# Side-chain changes in a minibinder against an insect WD40 domain-containing protein

Target, the anaphase-promoting complex subunit 4-like WD40 domain-containing protein from Pterygota: MAWDPTLRLMAIGTSSGAIKVFGRPGVEFYGQHQNNEYAVTKLVFLPNQGRIVSLCADNSLHLWEINEKDGVTVMEEVKAQSLEGKLKKISAICLESSGEHLLLGTEGGNIYLLNLKTFEMSETIIYVDVVMQNIPEDYKKIPGAVEAIAEQPGDPDKILIGYNRGLMVLWNRKKPGADQVCSEIILALNA

Starting binder, 65 residues: SNLRKLMEFIKVFFEVFGPDNNLTEGDVERFRRMLHFLRDDYGLEIDVDIDKITLDDLRELRRQQ

A model of the two together, with the target as the first chain:
Amino acid sequence: MAWDPTLRLMAIGTSSGAIKVFGRPGVEFYGQHQNNEYAVTKLVFLPNQGRIVSLCADNSLHLWEINEKDGVTVMEEVKAQSLEGKLKKISAICLESSGEHLLLGTEGGNIYLLNLKTFEMSETIIYVDVVMQNIPEDYKKIPGAVEAIAEQPGDPDKILIGYNRGLMVLWNRKKPGADQVCSEIILALNA
Amino acid sequence: SNLRKLMEFIKVFFEVFGPDNNLTEGDVERFRRMLHFLRDDYGLEIDVDIDKITLDDLRELRRQQ
């Protein structure tokens, strides 16, 4: 599920490819992806915009807009990207705090960028091979899928990448390099 | 798990719709409609009678958050 507390909206995606949005009393929206064989696996609100990005199980991304038409508020799919056969399955998403890109972590370990203004893939890629070249040798093993991505609070140039085999890397996007590395989800909290 | 998802839903519901305001009958109706959707279309197991949830029940649930 996803939410926007500023607009007082909450969204729920279903295994049948539906999106239900709830607002103030009496305000509800419904959207159905054309291919209802594929579950909605991830949702994110673009904050304070009335716009939603959905990821479906067929590796497709969809942009939805909540707009007023003739005094009636409606939700419509306005853009889509079909990435099946082009990218490995998207396994994690992260909205940049700037609102410029959606970061797309894949089962192959790479992180791609979706430009949110154009809804087109950026040429910038964070390659897992480059990340692995910048960590200590003791941590160099097959990291697996990107399981989670988060920006460092207060510093959007640094992202925490969690790989499903337990490796975690704090990656610096401006000065490519790993600032911190942790293995098997053992954080430095009690080390 | 069904319980973890339901608890997350309840937390988010009050974050989005319930901050610093008195809850109204409109809020209870919205909560019931969302629970019906979660049970009927999303597939959560919800064993309580959704239509019997009252405003007082919702106020108590918020207090527990």
């Amino acid at each position: 599920m996803a939410w926007d507390p500023t607009l007082r909206l909450m969204a729920i995606g279903t295994s049948s490819g539906a999106i239900k949005v709830f607002g103030r009393p009496g305000v509800e929206f419904y959207g159905q992806h054309q291919n209802n064989e594929y579950a909605v696996t991830k949702l994110v609100f673009l904050p304070n915009q009335g716009r939603i990005v959905s990821l479906c199980a067929d590796n497709s991304l969809h942009l939805w807009e909540i707009n007023e038409k003739d005094g009636v508020t409606v939700m419509e799919e306005v853009k889509a990207q079909s990435l099946e056969g082009k990218l490995k399955k998207i396994s994690a998403i992260c909205l940049e705090s700037s609102g410029e890109h959606l970061l797309l972590g894949t089962e192959g370990g790479n992180i791609y960028l979706l430009n949110l203004k154009t809804f087109e893939m950026s040429e910038t890629i964070i390659y897992v091979d480059v990340v692995m070249q910048n960590i200590p040798e003791d941590y160099k093993k097959i990291p697996g899928a990107v399981e989670a991505i988060a920006e460092q609070p207060g510093d959007p140039d640094k992202i925490l990448i969690g790989y499903n085999r337990g490796l975690m890397v704090l990656w610096n996007r401006k000065k490519p390099g790993a600032d911190q590395v942790c293995s098997e989800i053992i954080l430095a909290l009690n080390a | 798990s069904n319980l973890r998802k339901l608890m997350e839903f309840i937390k988010v519901f009050f974050e989005v719709f319930g901050p610093d305001n008195n809850l109204t009958e409109g809020d209870v109706e919205r909560f019931r409609r969302m629970l019906h959707f979660l049970r009927d279309d999303y597939g959560l197991e919800i064993d309580v009678d959704i239509d019997k949830i009252t405003l007082d029940d919702l106020r108590e649930l918020r207090r527990q958050q």

The site lies near the start of the target sequence. Its strands carry the nonpolar Trp3, Leu9, Met10, Ile12 and Phe22, the charged Arg8, Lys20, Arg24 and Glu28, and also Gly13, Thr14, Gly23 and Tyr30. Loops contribute Met1, Pro5 and Pro25.

Nothing here has been tested at the bench, and all structures and effects on binding are model predictions. Each variant makes one change in the binder and is compared with the parent, the best design up to that point. The first parent is the starting binder, which the model cannot place reliably on the target.

## Helix 1 at position 9 and helix 2 at positions 30 and 33

F9L, in helix 1, scores below the parent. Leucine keeps the position hydrophobic but gives up the aromatic ring. Neither design has a dependable placement, so the loss cannot be traced to a contact.

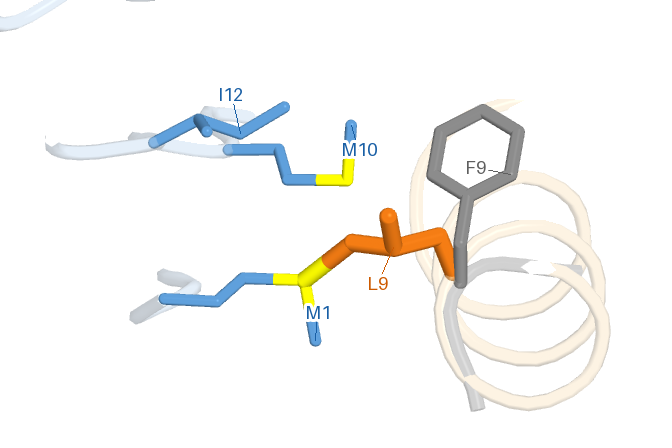
Binder change F9L near target Met1, Met10 and Ile12, with the old side chain in gray, the new one in orange and target residues in blue. Here and below, any dashes link polar atoms that lie close in one sampled model; a bond that most other predictions lack is treated as absent in the text.

R30E, in helix 2, is predicted to be harmful. It replaces a long, positive side chain with a negative one. The binder's position on the target remains uncertain, leaving no contacts to explain the result.

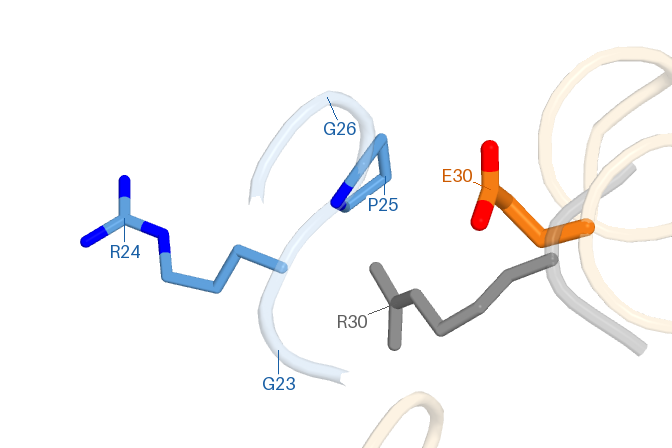
Binder change R30E with target Gly23, Arg24, Pro25 and Gly26.

R33Y underperforms in silico. Tyrosine puts a neutral aromatic ring where helix 2 had a flexible, charged group. Again there is no trustworthy complex to interpret, and the starting binder remains the parent.

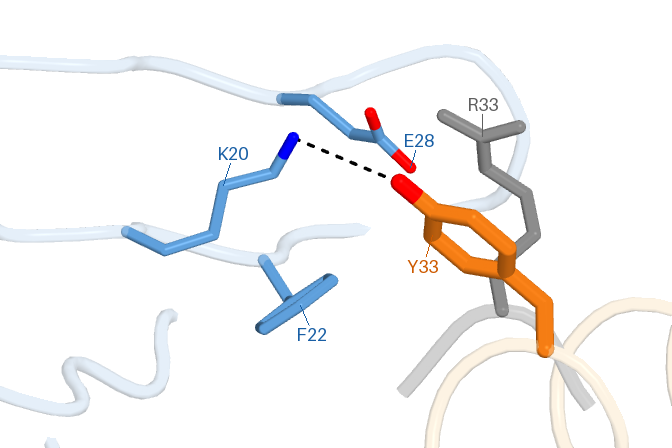
Binder change R33Y with target Lys20, Phe22 and Glu28.

R30T gives a large predicted gain. The binder now adopts a well-defined pose, with Thr30 resting against target Phe22. A short side chain bearing a methyl group may fit beside this ring better than a long, charged one. Since glutamate ranks lower here, removing the positive charge is apparently not enough. This variant becomes the parent.

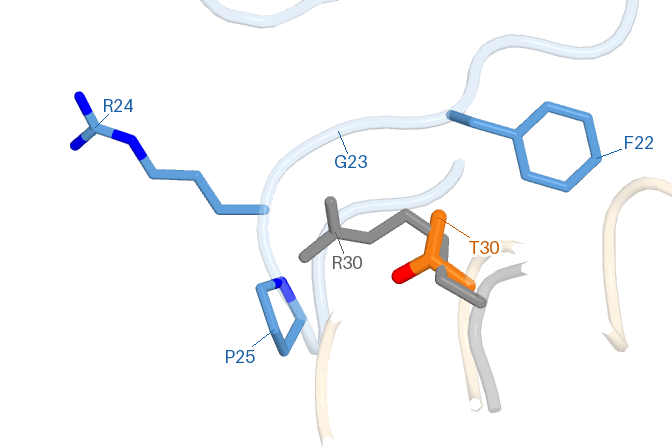
Binder change R30T with target Phe22, Gly23, Arg24 and Pro25.

## Helix 1 facing target Met1, Met10 and Ile12

F9M ranks lower than the new parent. Binder Phe9 lies against target Met1, Met10 and Ile12, whereas methionine touches only Met1. The flexible chain seems to cover this nonpolar patch less well than the broad ring.

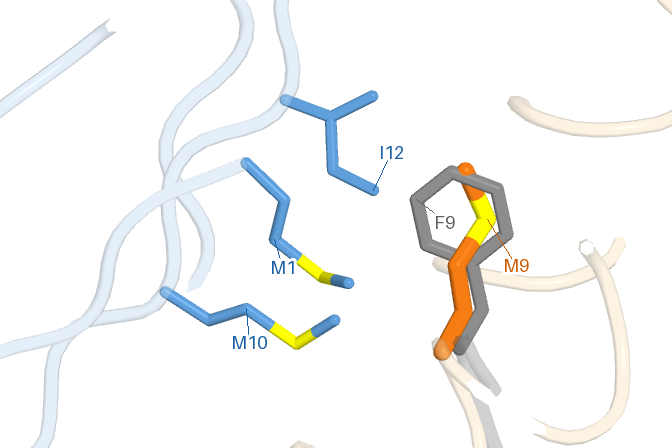
Binder change F9M with target Met1, Met10 and Ile12.

F9K is predicted to be harmless, scoring about level with the parent. Lysine loses the contact with target Met10 but keeps Met1 and Ile12. Its hydrocarbon stem may stand in for part of the ring while its charged tip stays in solvent. With no gain, Phe9 is retained.

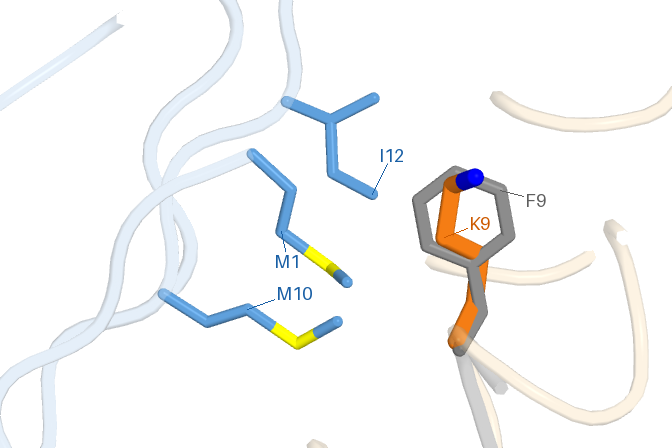
Binder change F9K with target Met1, Met10 and Ile12.

F9V produces a predicted loss. The short, branched valine still meets target Met1 and Met10 but no longer reaches Ile12. Methionine also loses Ile12, while lysine keeps it, which suggests that reaching this residue matters more than hydrophobicity alone.

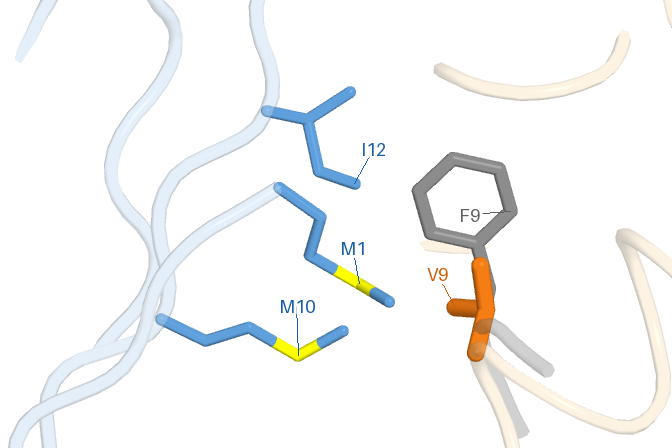
Binder change F9V with target Met1, Met10 and Ile12.

## The binder loop at position 52

K52G scores above the parent and is carried forward. Neither lysine nor glycine makes a persistent contact with the target, so the interface does not explain the gain. Glycine allows backbone angles that other residues disfavor, which might suit this loop.

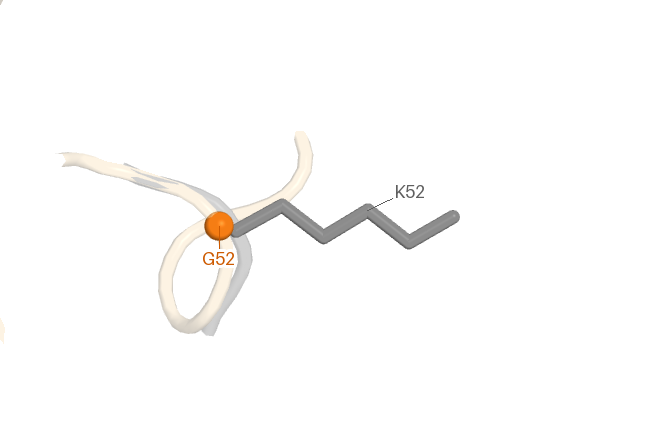
Binder change K52G, with no target residue close enough to be drawn.

## The surface around target Trp3, Met10 and Phe22

M34F, in helix 2, is predicted to be harmful. Like methionine, phenylalanine sits against target Met10 and Phe22, but the contacts of helix 1 shift. Binder Phe9 loses target Met10, binder Val16 trades target Trp3 for Met10 and Gly23, and binder Phe17 trades target Arg8 for Pro25. The rigid ring probably pushes the neighboring helix into a less favorable arrangement. Met34 stays.

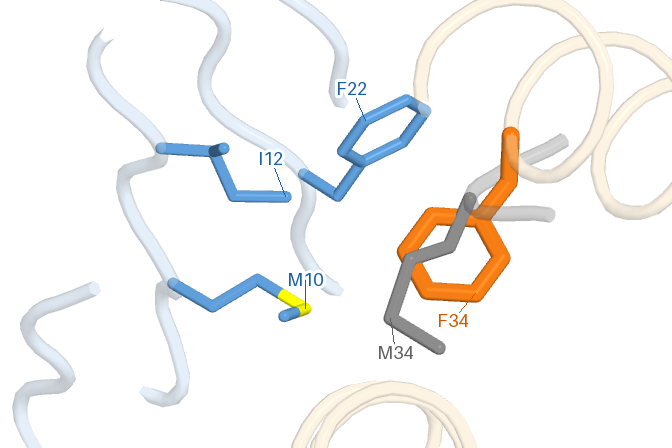
Binder change M34F with target Met10, Ile12 and Phe22.

E15P ranks far lower than the parent. Binder Glu15 only grazes target Trp3, yet with proline the model can no longer place the binder reliably. Proline lacks the amide hydrogen needed for helical hydrogen bonding, so distortion of helix 1 is a likelier cause than the loss of such a light contact.

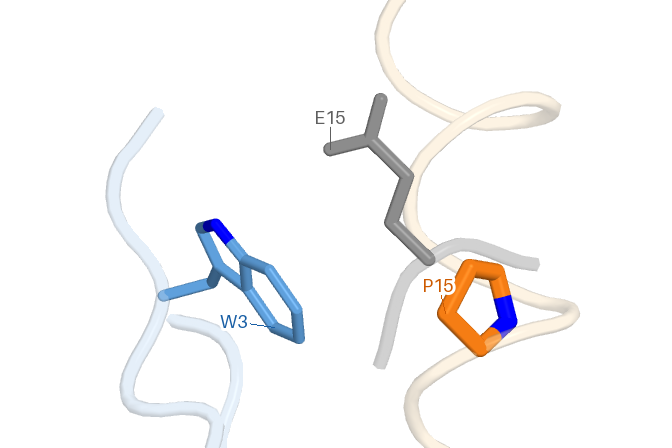
Binder change E15P with target Trp3.

F17Y scores below the parent. Binder Phe17 nestles against target Arg8, Met10, Phe22 and Gly23. Tyrosine keeps Phe22 and Gly23 and hydrogen-bonds to their backbone, but loses Arg8 and Met10. Elsewhere, binder Glu8 gains a contact with target Met1. The new hydrogen bonding apparently fails to repay the lost packing and the cost of removing water from a hydroxyl group.

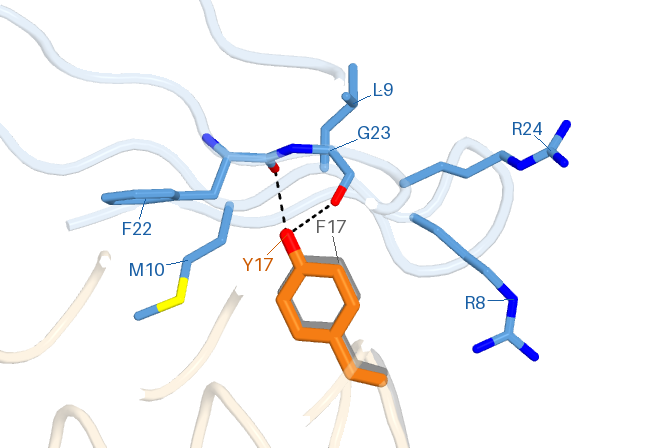
Binder change F17Y with target Arg8, Leu9, Met10, Phe22, Gly23 and Arg24.

M34Q underperforms in silico by a wide margin. The parent's Met34 lies against target Met10 and Phe22, but the variant has no dependable pose. Glutamine is similar in length to methionine, so its polar amide is the likely problem on this nonpolar surface. Together with M34F, this suggests that the position needs both hydrophobicity and an adaptable shape.

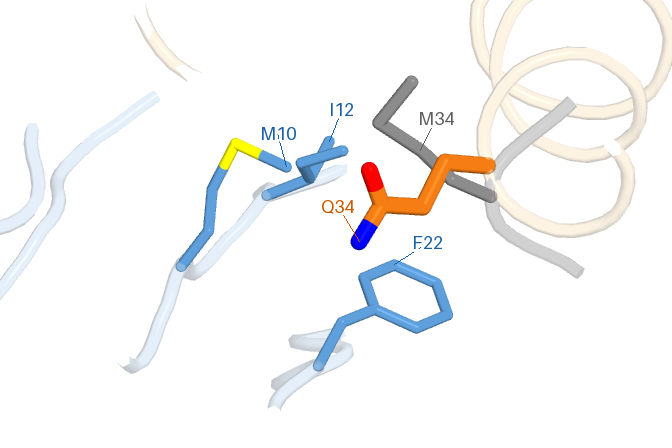
Binder change M34Q with target Met10, Ile12 and Phe22.

## Helix positions 5, 27 and 12

K5E is predicted to be helpful, and the variant becomes the parent. Neither residue holds a lasting contact with the target, so any explanation is indirect. A negative charge near the N-terminus of a helix generally complements the helix dipole and could stabilize helix 1.

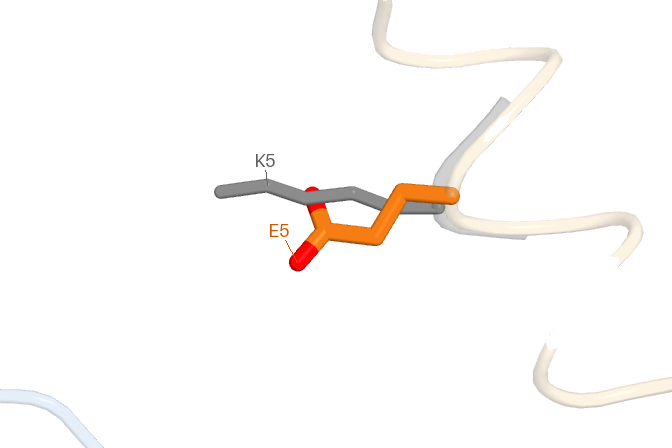
Binder change K5E, with no target residue close enough to be drawn.

D27E outperforms the parent in silico and is kept. Binder Asp27 has no stable target contact, while the longer glutamate just brushes target Pro25. Further along helix 2, Thr30 picks up target Phe22, the contact also seen when threonine is first introduced. Binder Arg33 comes to lie against target Glu28, though also near the like charge of target Lys20. The gain may reflect better seating of helix 2, perhaps aided by glutamate's greater helix propensity, more than the light touch on Pro25.

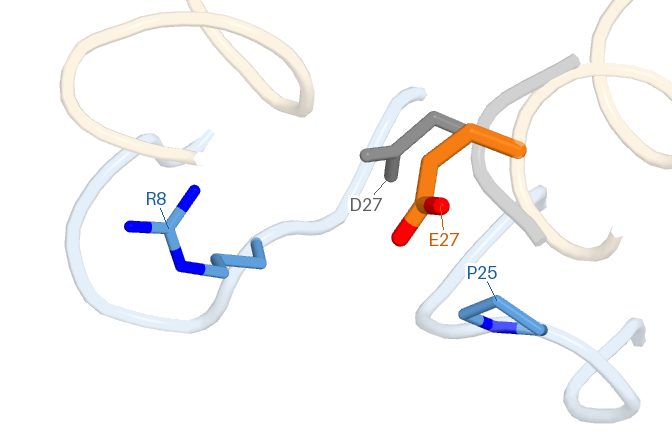
Binder change D27E with target Arg8 and Pro25.

V12L, in helix 1, brings a large predicted loss. Valine and leucine both contact target Met1, Trp3 and Met10, so the contacts alone do not account for it. The larger leucine may crowd a space that valine already fills. Val12 is retained.

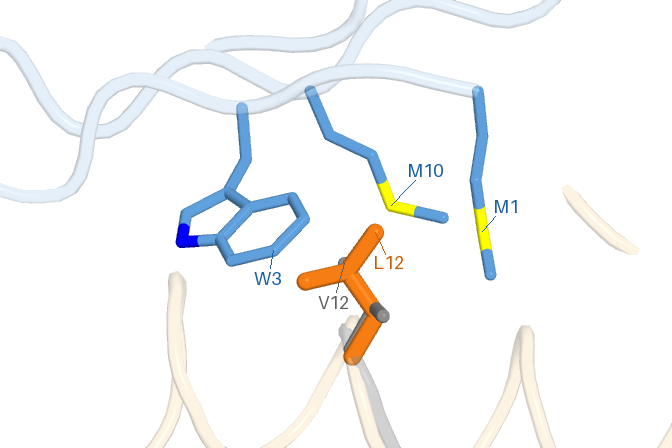
Binder change V12L with target Met1, Trp3 and Met10.

## The resulting design

The best design combines R30T, K52G, K5E and D27E. It ranks far higher than the starting binder, and its interface is predicted with confidence.

Final sequence: SNLRELMEFIKVFFEVFGPDNNLTEGEVETFRRMLHFLRDDYGLEIDVDIDGITLDDLRELRRQQ

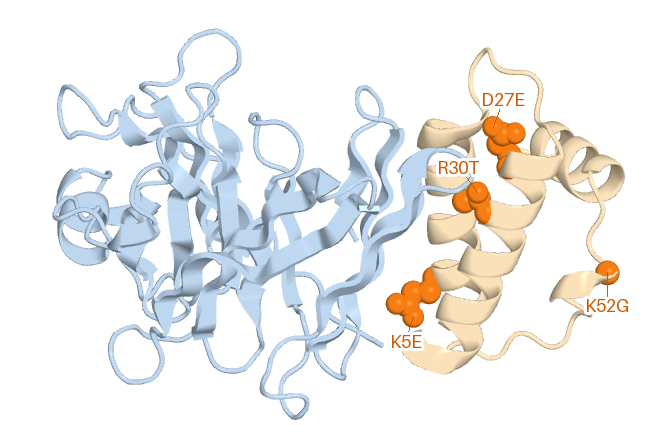
The whole final complex, with the target in pale blue, the binder in pale orange and side chains that differ from the start as orange spheres.

## What the target favors

The predictions favor two helices presenting mostly nonpolar side chains to target Met1, Trp3, Met10, Ile12 and Phe22.

On binder helix 1, position 9 appears to need enough reach to meet target Ile12. Phenylalanine serves, and lysine does about as well. Position 12 prefers compact valine to leucine against target Met1, Trp3 and Met10. Position 17 prefers phenylalanine to tyrosine against target Met10, Phe22 and Gly23. Binder Glu15 and Val16 both contact target Trp3, with Val16 extending to Arg8 and Leu9.

On binder helix 2, the model favors small, neutral threonine at position 30 beside target Phe22, and flexible, nonpolar methionine at position 34 against target Met10 and Phe22. Binder Arg33 forms a salt bridge with target Glu28 despite the nearby Lys20. Binder Phe37, Leu38 and Tyr42 all rest on target Ile12, with both rings reaching Thr14 and Phe37 also covering Lys20 and Phe22. These three binder positions are not varied, so their preferences are unknown.

At the rim and beyond, the predictions favor binder Glu5, Glu27 and Gly52, possibly through effects on the binder's own structure. They argue against proline at position 15, extra bulk at positions 12 and 34, long charged side chains at position 30, and added polar groups at positions 17 and 34, even where a new hydrogen bond can form.